# Mutating a minibinder against a PadR domain

The starting design is a 79-residue minibinder that lays two helices and a connecting loop against its target, a transcription regulator PadR N-terminal domain-containing protein from Gemmatimonadota. All structures and outcomes here are computed rather than measured.

Target sequence: MTDLRLRDFEELVLLSVRLEGDDACGVTIQQVLDLEAGRAVSLGAIYTALDRLARKGLVESWLGEPTPVRGGRRKRHYRITRAGLELLTEVRRTRDRMWHKAGPTGVKQEATR

Starting design: GDDDDDDDEDKKMVKSLVNLFQIAKEEIKDNGIKLTKKEKEEFKQGFIDELKYENDSPEDIVEAVEELEKTLDEFVKEL

The predicted pose of the binder on its target:
Amino acid sequence: MTDLRLRDFEELVLLSVRLEGDDACGVTIQQVLDLEAGRAVSLGAIYTALDRLARKGLVESWLGEPTPVRGGRRKRHYRITRAGLELLTEVRRTRDRMWHKAGPTGVKQEATR
Amino acid sequence: GDDDDDDDEDKKMVKSLVNLFQIAKEEIKDNGIKLTKKEKEEFKQGFIDELKYENDSPEDIVEAVEELEKTLDEFVKEL
Repeated sequence: MTDLRLRDFEELVLLSVRLEGDDACGVTIQQVLDLEAGRAVSLGAIYTALDRLARKGLVESWLGEPTPVRGGRRKRHYRITRAGLELLTEVRRTRDRMWHKAGPTGVKQEATR
Repeated sequence: GDDDDDDDEDKKMVKSLVNLFQIAKEEIKDNGIKLTKKEKEEFKQGFIDELKYENDSPEDIVEAVEELEKTLDEFVKEL
């Protein structure tokens, strides 16, 4: 039985779901991870991570309705839950605190943007 | 029967992963994505790894891993 803590990869997947709102799916999450995090990950890793997040109550999913524009195809959609957002916020708060305590010598690398 | 259902925890996990694989496969096809041979293997391996990851004693699930791998080998050909 796994605890509710986010692993590094699960955090990135959950962030990707949050970034995409109600339109997140495994393929678009892969694109977000490549584009935003520089992570080339397999679709297998993404879909199984999504399933794990759903079992932890951090995302929810449903099958969308077929649309005439898309030729009637159905897609499984994901969205972040309240619990998922709260956990992301806690993880960020912890990291921000540690970066702040590290002081200027650690912060300069982050400022390149 | 009910006794068979209680003894089928590994089979339920394998079936759940096969269902998830099929969902992912159909989405890949719907987006017109063509996977290389290497990418197909990595796609399959993600589900195999998930089964192994959920267990503390990987040797206890060798038959389930082999069943999952055999099943996914057949379905990945559809990509």

On binder helix 1, L20, A24 and E27 gather around target Y47, while I23 and D30 reach target R76 and R73. On helix 2, F43 and F47 cover target L43, G44 and T48, and E50, Y53 and E54 face the target arginines R7, R52 and R55.

Each variant is made from the incumbent, the best design so far, and its mutations carry forward only if it ranks higher.

## F47L and E50Y

What happens when helix 2 takes F47L and E50Y? The variant ranks far lower, with no reliable binding pose. In the incumbent, F47 covers target G44 and T48, and E50 forms a salt bridge with target R52. Losing the flat ring or replacing the acid with a bulky tyrosine could each be responsible.

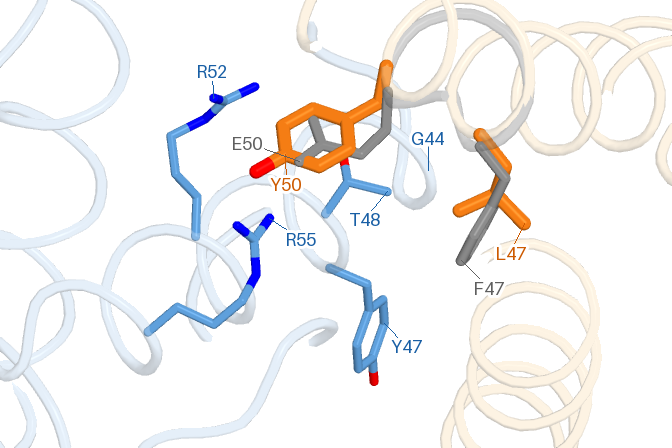
F47L and E50Y laid onto the earlier pose near target G44, T48 and R52, with old side chains gray, new ones orange and target residues blue. These views use one predicted model apiece and draw its polar contacts as dashes; only those that persist from model to model count as bonds in the text.

## I23M

Does methionine suit binder position 23? I23M comes out ahead in the prediction and becomes the incumbent. Isoleucine touches target R76, whereas methionine also reaches target Y47. The longer, flexible side chain may fit better between them, although binder E27 loses contact with target C25.

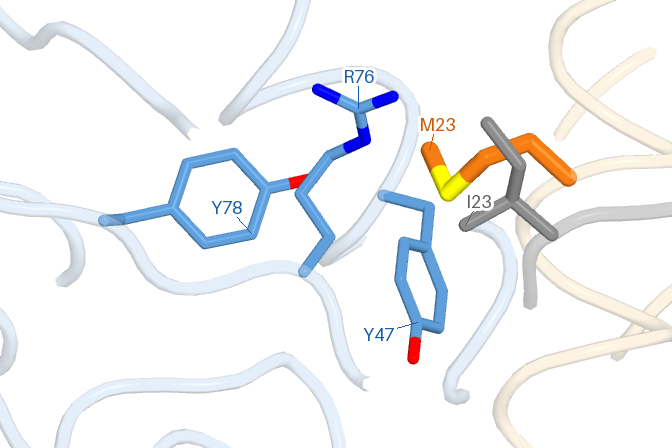
I23M with target Y47, R76 and Y78.

## N31H

How does N31H fare on helix 1? It is predicted to be tolerated, without a gain, so asparagine stays. Histidine trades a hydrogen bond to target K75 for packing against target V27, and binder E50 loses a salt bridge to target R55. These changes may roughly cancel.

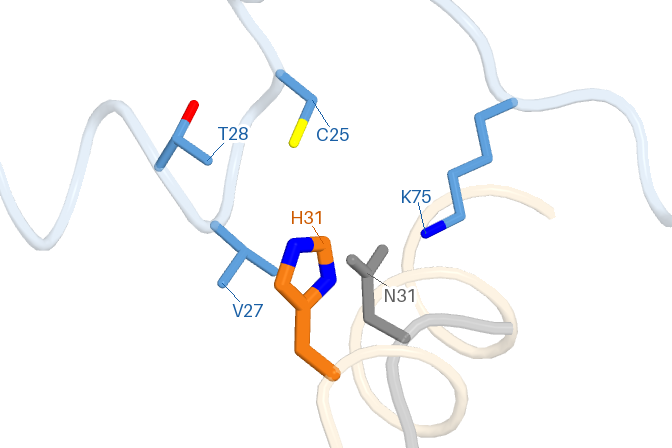
N31H with target V27 and K75.

## E50P

What does a proline do in helix 2? E50P ranks about level with the incumbent, despite proline's tendency to disrupt helices. It keeps contact with target T48 but loses the salt bridges to target R52 and R55, and binder M23 loses its packing. New polar contacts may compensate: binder S16, G46 and E54 engage target R55, T48 and R7, respectively.

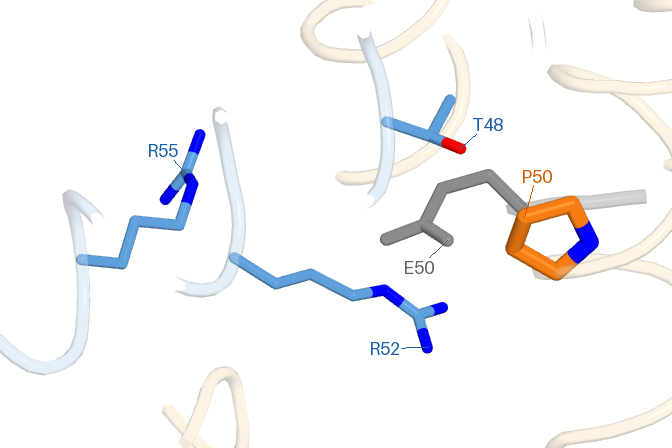
E50P with target T48, R52 and R55.

## E50Q

Does the charge removed by E50Q matter? The prediction is essentially unchanged, and E50 stays. Glutamine still lies against target T48 and R52, with a hydrogen bond to the latter replacing the salt bridges. A neutral side chain of similar shape appears sufficient.

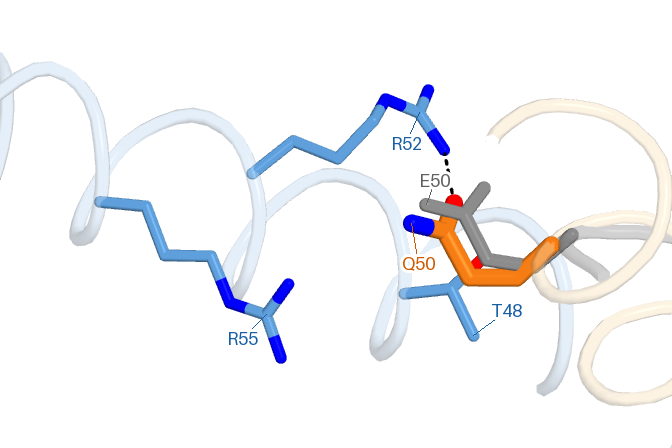
E50Q with target T48, R52 and R55.

## E27D and E54R

What comes of pairing E27D with E54R? The modelled interface improves, and both mutations join I23M in the incumbent. The shorter D27 keeps its hydrogen bond and packing with target Y47 and adds a hydrogen bond to the backbone of target R76. Binder E54 only grazes target R52 and R55, while R54 forms a salt bridge with target D51, albeit near the like charge of target R55.

Elsewhere, binder S16 gains a hydrogen bond to target R55 as binder E50 loses its salt bridge there, and target Y47 contacts binder I28 in place of M23. Neither mutation can take sole credit.

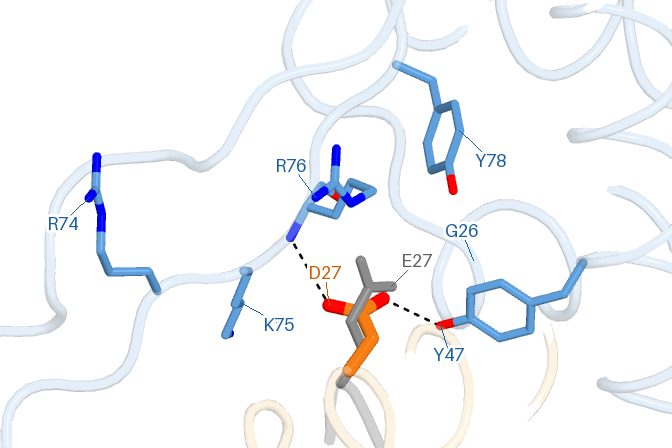
E27D with target Y47, R76 and Y78.

## Y53F

Is the hydroxyl of binder Y53 needed? Y53F ranks about the same and is not kept. Phenylalanine rests against target R7 and R52 as tyrosine does, suggesting that the ring does the work. Binder S16 loses its hydrogen bond to target R55 at no evident cost.

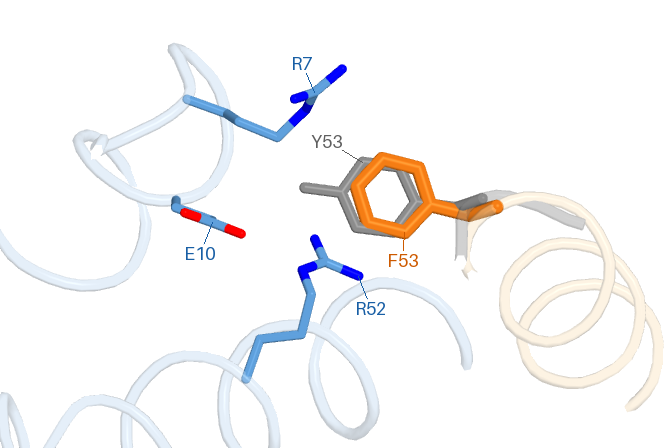
Y53F with target R7, E10 and R52.

## A24W

How does helix 1 respond to A24W? The mutation is predicted to be severely damaging, and the binder can no longer be placed with confidence. Alanine sits directly against target Y47, probably in a space far too small for tryptophan.

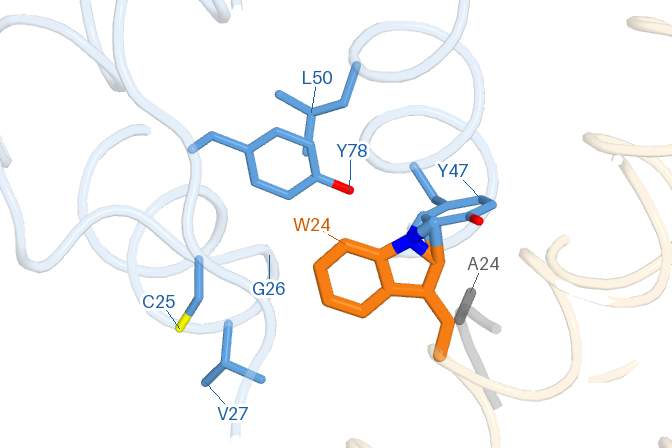
A24W with target V27, Y47 and Y78.

## D27E and I33W

What if D27E restores the glutamate while I33W enlarges the loop residue? The pair is predicted to be tolerated, and the incumbent stands. Binder E27 packs and hydrogen-bonds with target Y47 and Y78, giving up the backbone of target R76. Tryptophan, like isoleucine, touches target V27. Binder L35 gains packing while I28 and N31 lose some, perhaps an even trade.

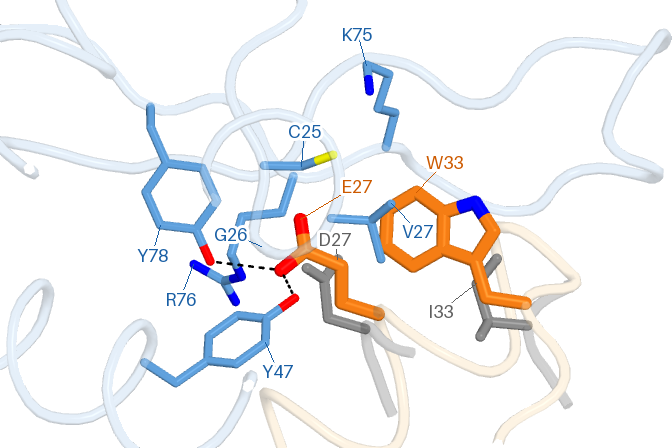
D27E and I33W with target V27, Y47, R76 and Y78.

## A24V and D30N

Where do A24V and D30N leave the design? It falls far behind in the prediction. Binder V24 still touches target Y47, and N30 still touches target R73, but binder D27 and I28 lose their packing against that tyrosine. Valine's extra bulk may push its neighbors away, which would fit A24W, though removing an acid beside target R73 could also contribute.

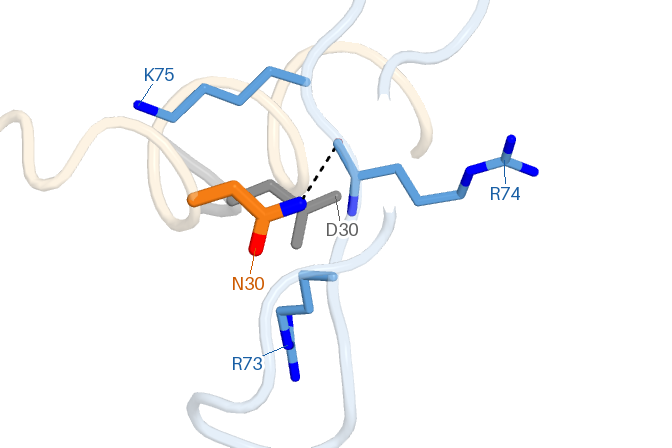
D30N with target R73, R74 and K75.

## M23V and I28F

Do M23V and I28F suit helix 1? The modelled interface deteriorates. Valine still meets target R76, and phenylalanine still meets target L43 and Y47. However, binder D27 loses its hydrogen bond to the target backbone, and binder D30 and N31 lose contact with target R73 and K75. The new shapes may shift the helix against this target loop.

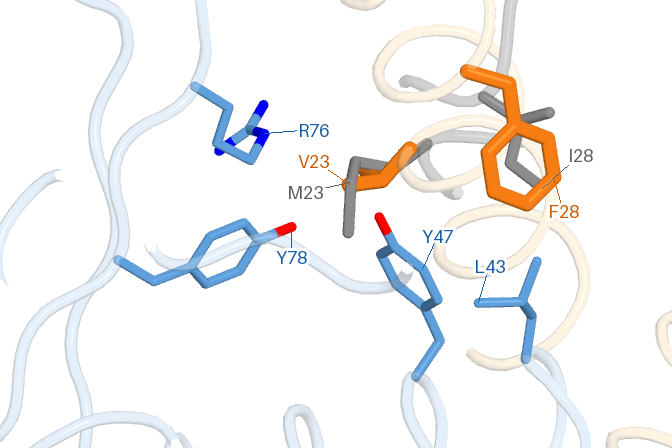
M23V and I28F with target L43, Y47 and R76.

## E50K and Y53W

What do E50K and Y53W do beside the target's arginines? They are predicted to destabilize the complex greatly, leaving no trustworthy pose. Lysine puts a positive charge where glutamate pairs with target R52, and tryptophan adds bulk where tyrosine meets target R7 and R52. Repulsion and crowding are both plausible.

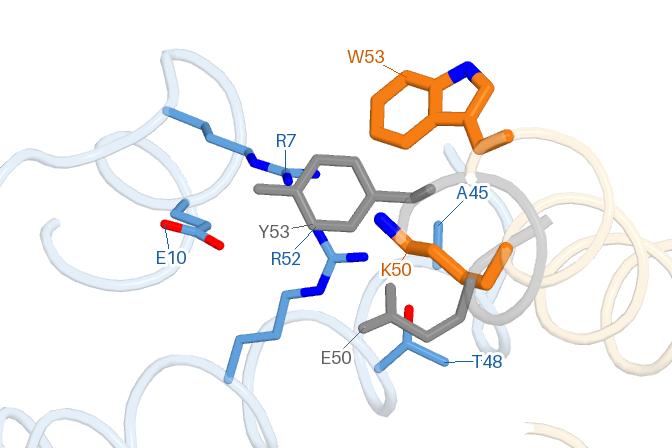
E50K and Y53W with target R7, T48 and R52.

## D27A

Can alanine stand in for binder D27? D27A ranks lower. Alanine still touches target Y47 but cannot hydrogen-bond to it or to the backbone of target R76, and binder I28 slips off the tyrosine. This suggests that position 27 benefits from a hydrogen-bond acceptor, which either acid supplies.

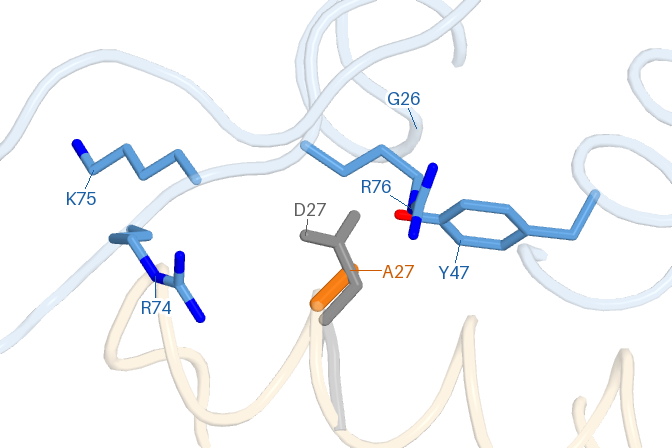
D27A with target Y47 and R76.

## I33R

How does the binder's loop take I33R? The ranking hardly moves, so isoleucine stays. Arginine keeps the contact with target V27 and adds a hydrogen bond to target Q30. Nearby contacts rearrange, and binder D27 loses its bond to the target backbone, possibly offsetting the gain.

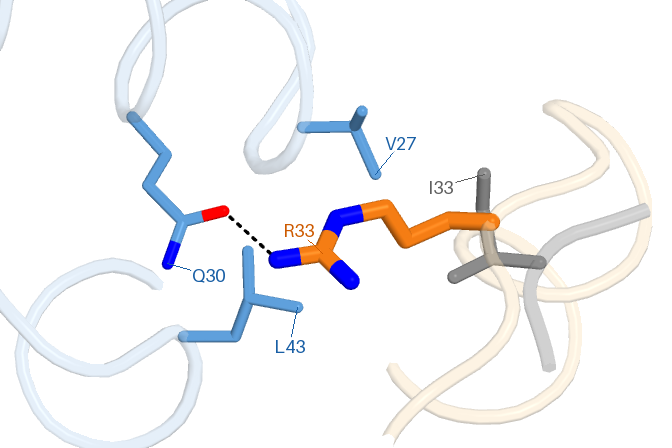
I33R with target V27, Q30 and L43.

## E50I

Does a branched hydrophobic residue suit binder position 50? E50I is predicted to be highly damaging. Isoleucine contacts target G44 in place of T48 and R52, binder Y53 leaves target R7, and contacts shift along helix 1. Lost charge alone cannot explain this, since glutamine and proline are tolerated. Both retain contact with target T48, where isoleucine may fit poorly.

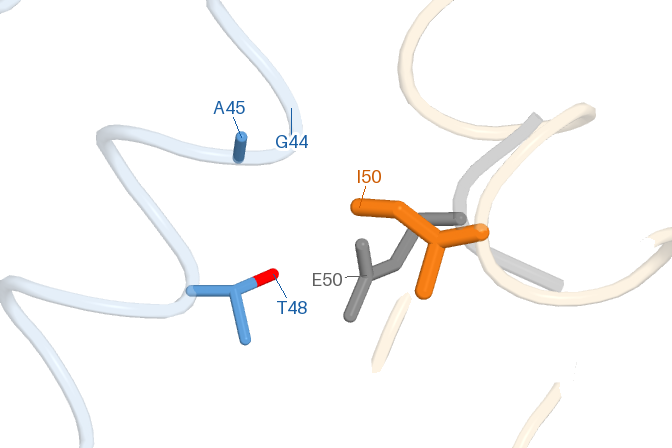
E50I with target G44, A45 and T48, the old binder laid onto the new pose.

## R54F

What happens when R54F replaces a charge with a ring? The variant draws level in the prediction, and arginine stays. Phenylalanine gives up the salt bridge to target D51, but it packs against target R52 and avoids the like charge of target R55. The salt bridge therefore looks replaceable.

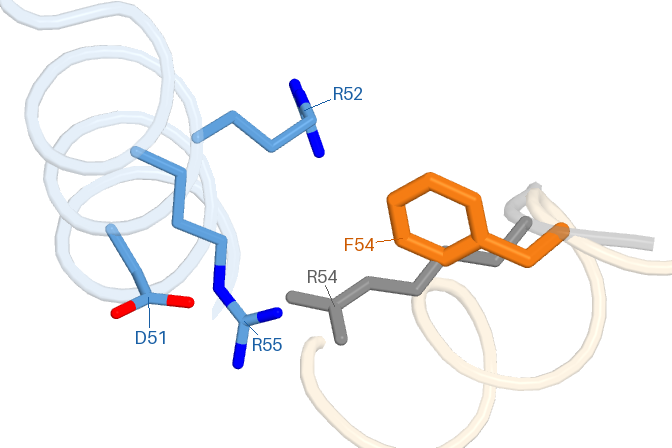
R54F with target D51, R52 and R55.

## F43Y

What does the added hydroxyl of F43Y do? The variant comes out behind in the prediction. The ring still covers target L43 and G44, while binder I28 loses contact with target Y47. A polar group may be costly in this nonpolar patch, though the contacts do not settle the cause.

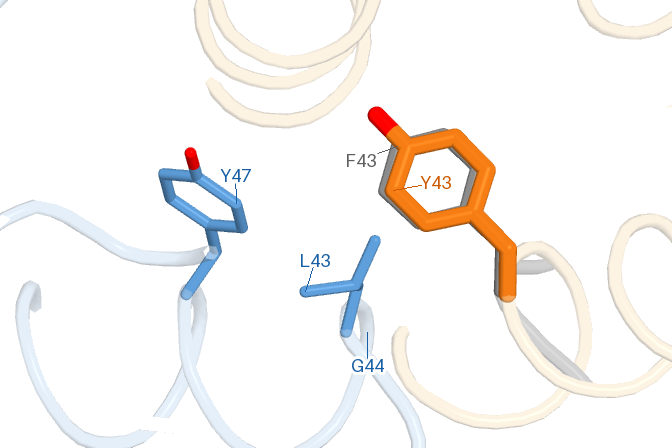
F43Y with target L43, G44 and Y47.

## A24M and F47L

How do A24M and F47L fare together? They rank far lower, and no dependable pose emerges. Methionine adds bulk where alanine meets target Y47, and leucine removes the ring over target G44 and T48. Crowding would fit the other position 24 variants, but F47L is never tested alone, so its share is unknown.

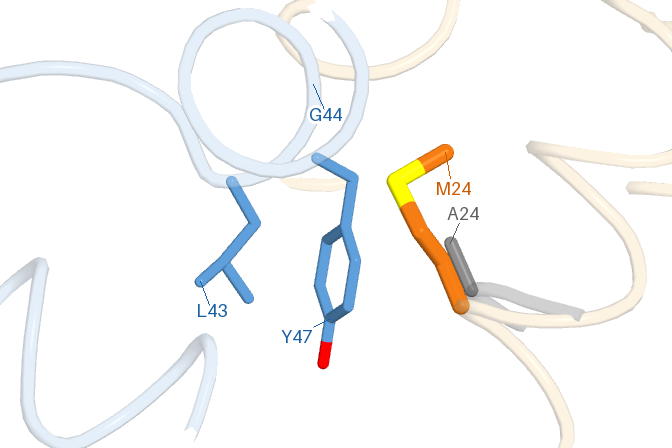
A24M laid onto the earlier pose, with target L43, G44 and Y47.

## L35M and Y53I

What follows from L35M and Y53I? The pair is predicted to destabilize the complex. Binder position 35 only brushes target L43 either way, whereas I53 loses target R52 and scarcely reaches target R7. The missing ring is the likelier cause, given that Y53F is tolerated, but helix 1 contacts also shift and L35M cannot be excluded.

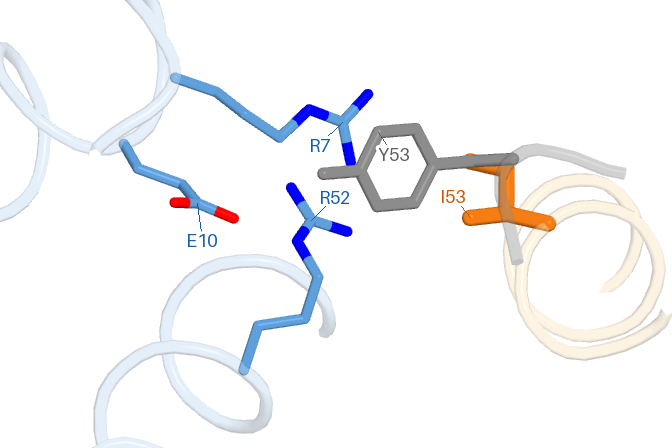
Y53I with target R7, E10 and R52.

## The design with I23M, E27D and E54R

The best design overall carries I23M, E27D and E54R. It ranks far higher than the start, and its interface is predicted with confidence.

Final sequence: GDDDDDDDEDKKMVKSLVNLFQMAKEDIKDNGIKLTKKEKEEFKQGFIDELKYRNDSPEDIVEAVEELEKTLDEFVKEL

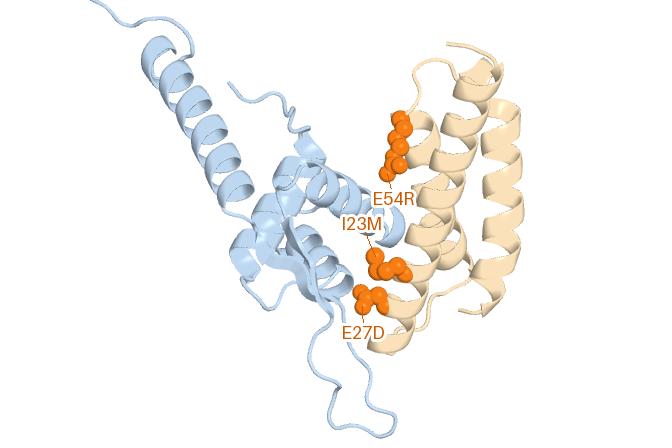
The whole final complex, with the target pale blue, the binder pale orange and side chains that differ from the start as orange spheres.

## What this target wants from a binder

On binder helix 1, the predictions favor a close fit around target Y47: a small alanine at 24, a hydrogen-bonding acid at 27 and isoleucine at 28, with a flexible methionine at 23 against target R76. On helix 2, they favor keeping phenylalanines at 43 and 47 over target L43, G44 and T48, and tyrosine or phenylalanine at 53 against target R7 and R52. The evidence for binder positions 28 and 47 comes only from paired mutations.

Binder position 50 accepts glutamate, glutamine or proline, all of which touch target T48. Arginine and phenylalanine serve about equally at binder position 54, and positions 31 and 33 tolerate the substitutions tried.

The predictions argue against enlarging binder A24, stripping the hydrogen bonds from 27, adding a hydroxyl at 43 or placing isoleucine at 50. With less certainty about the individual cause, they also disfavor lysine or tyrosine at 50 and isoleucine or tryptophan at 53.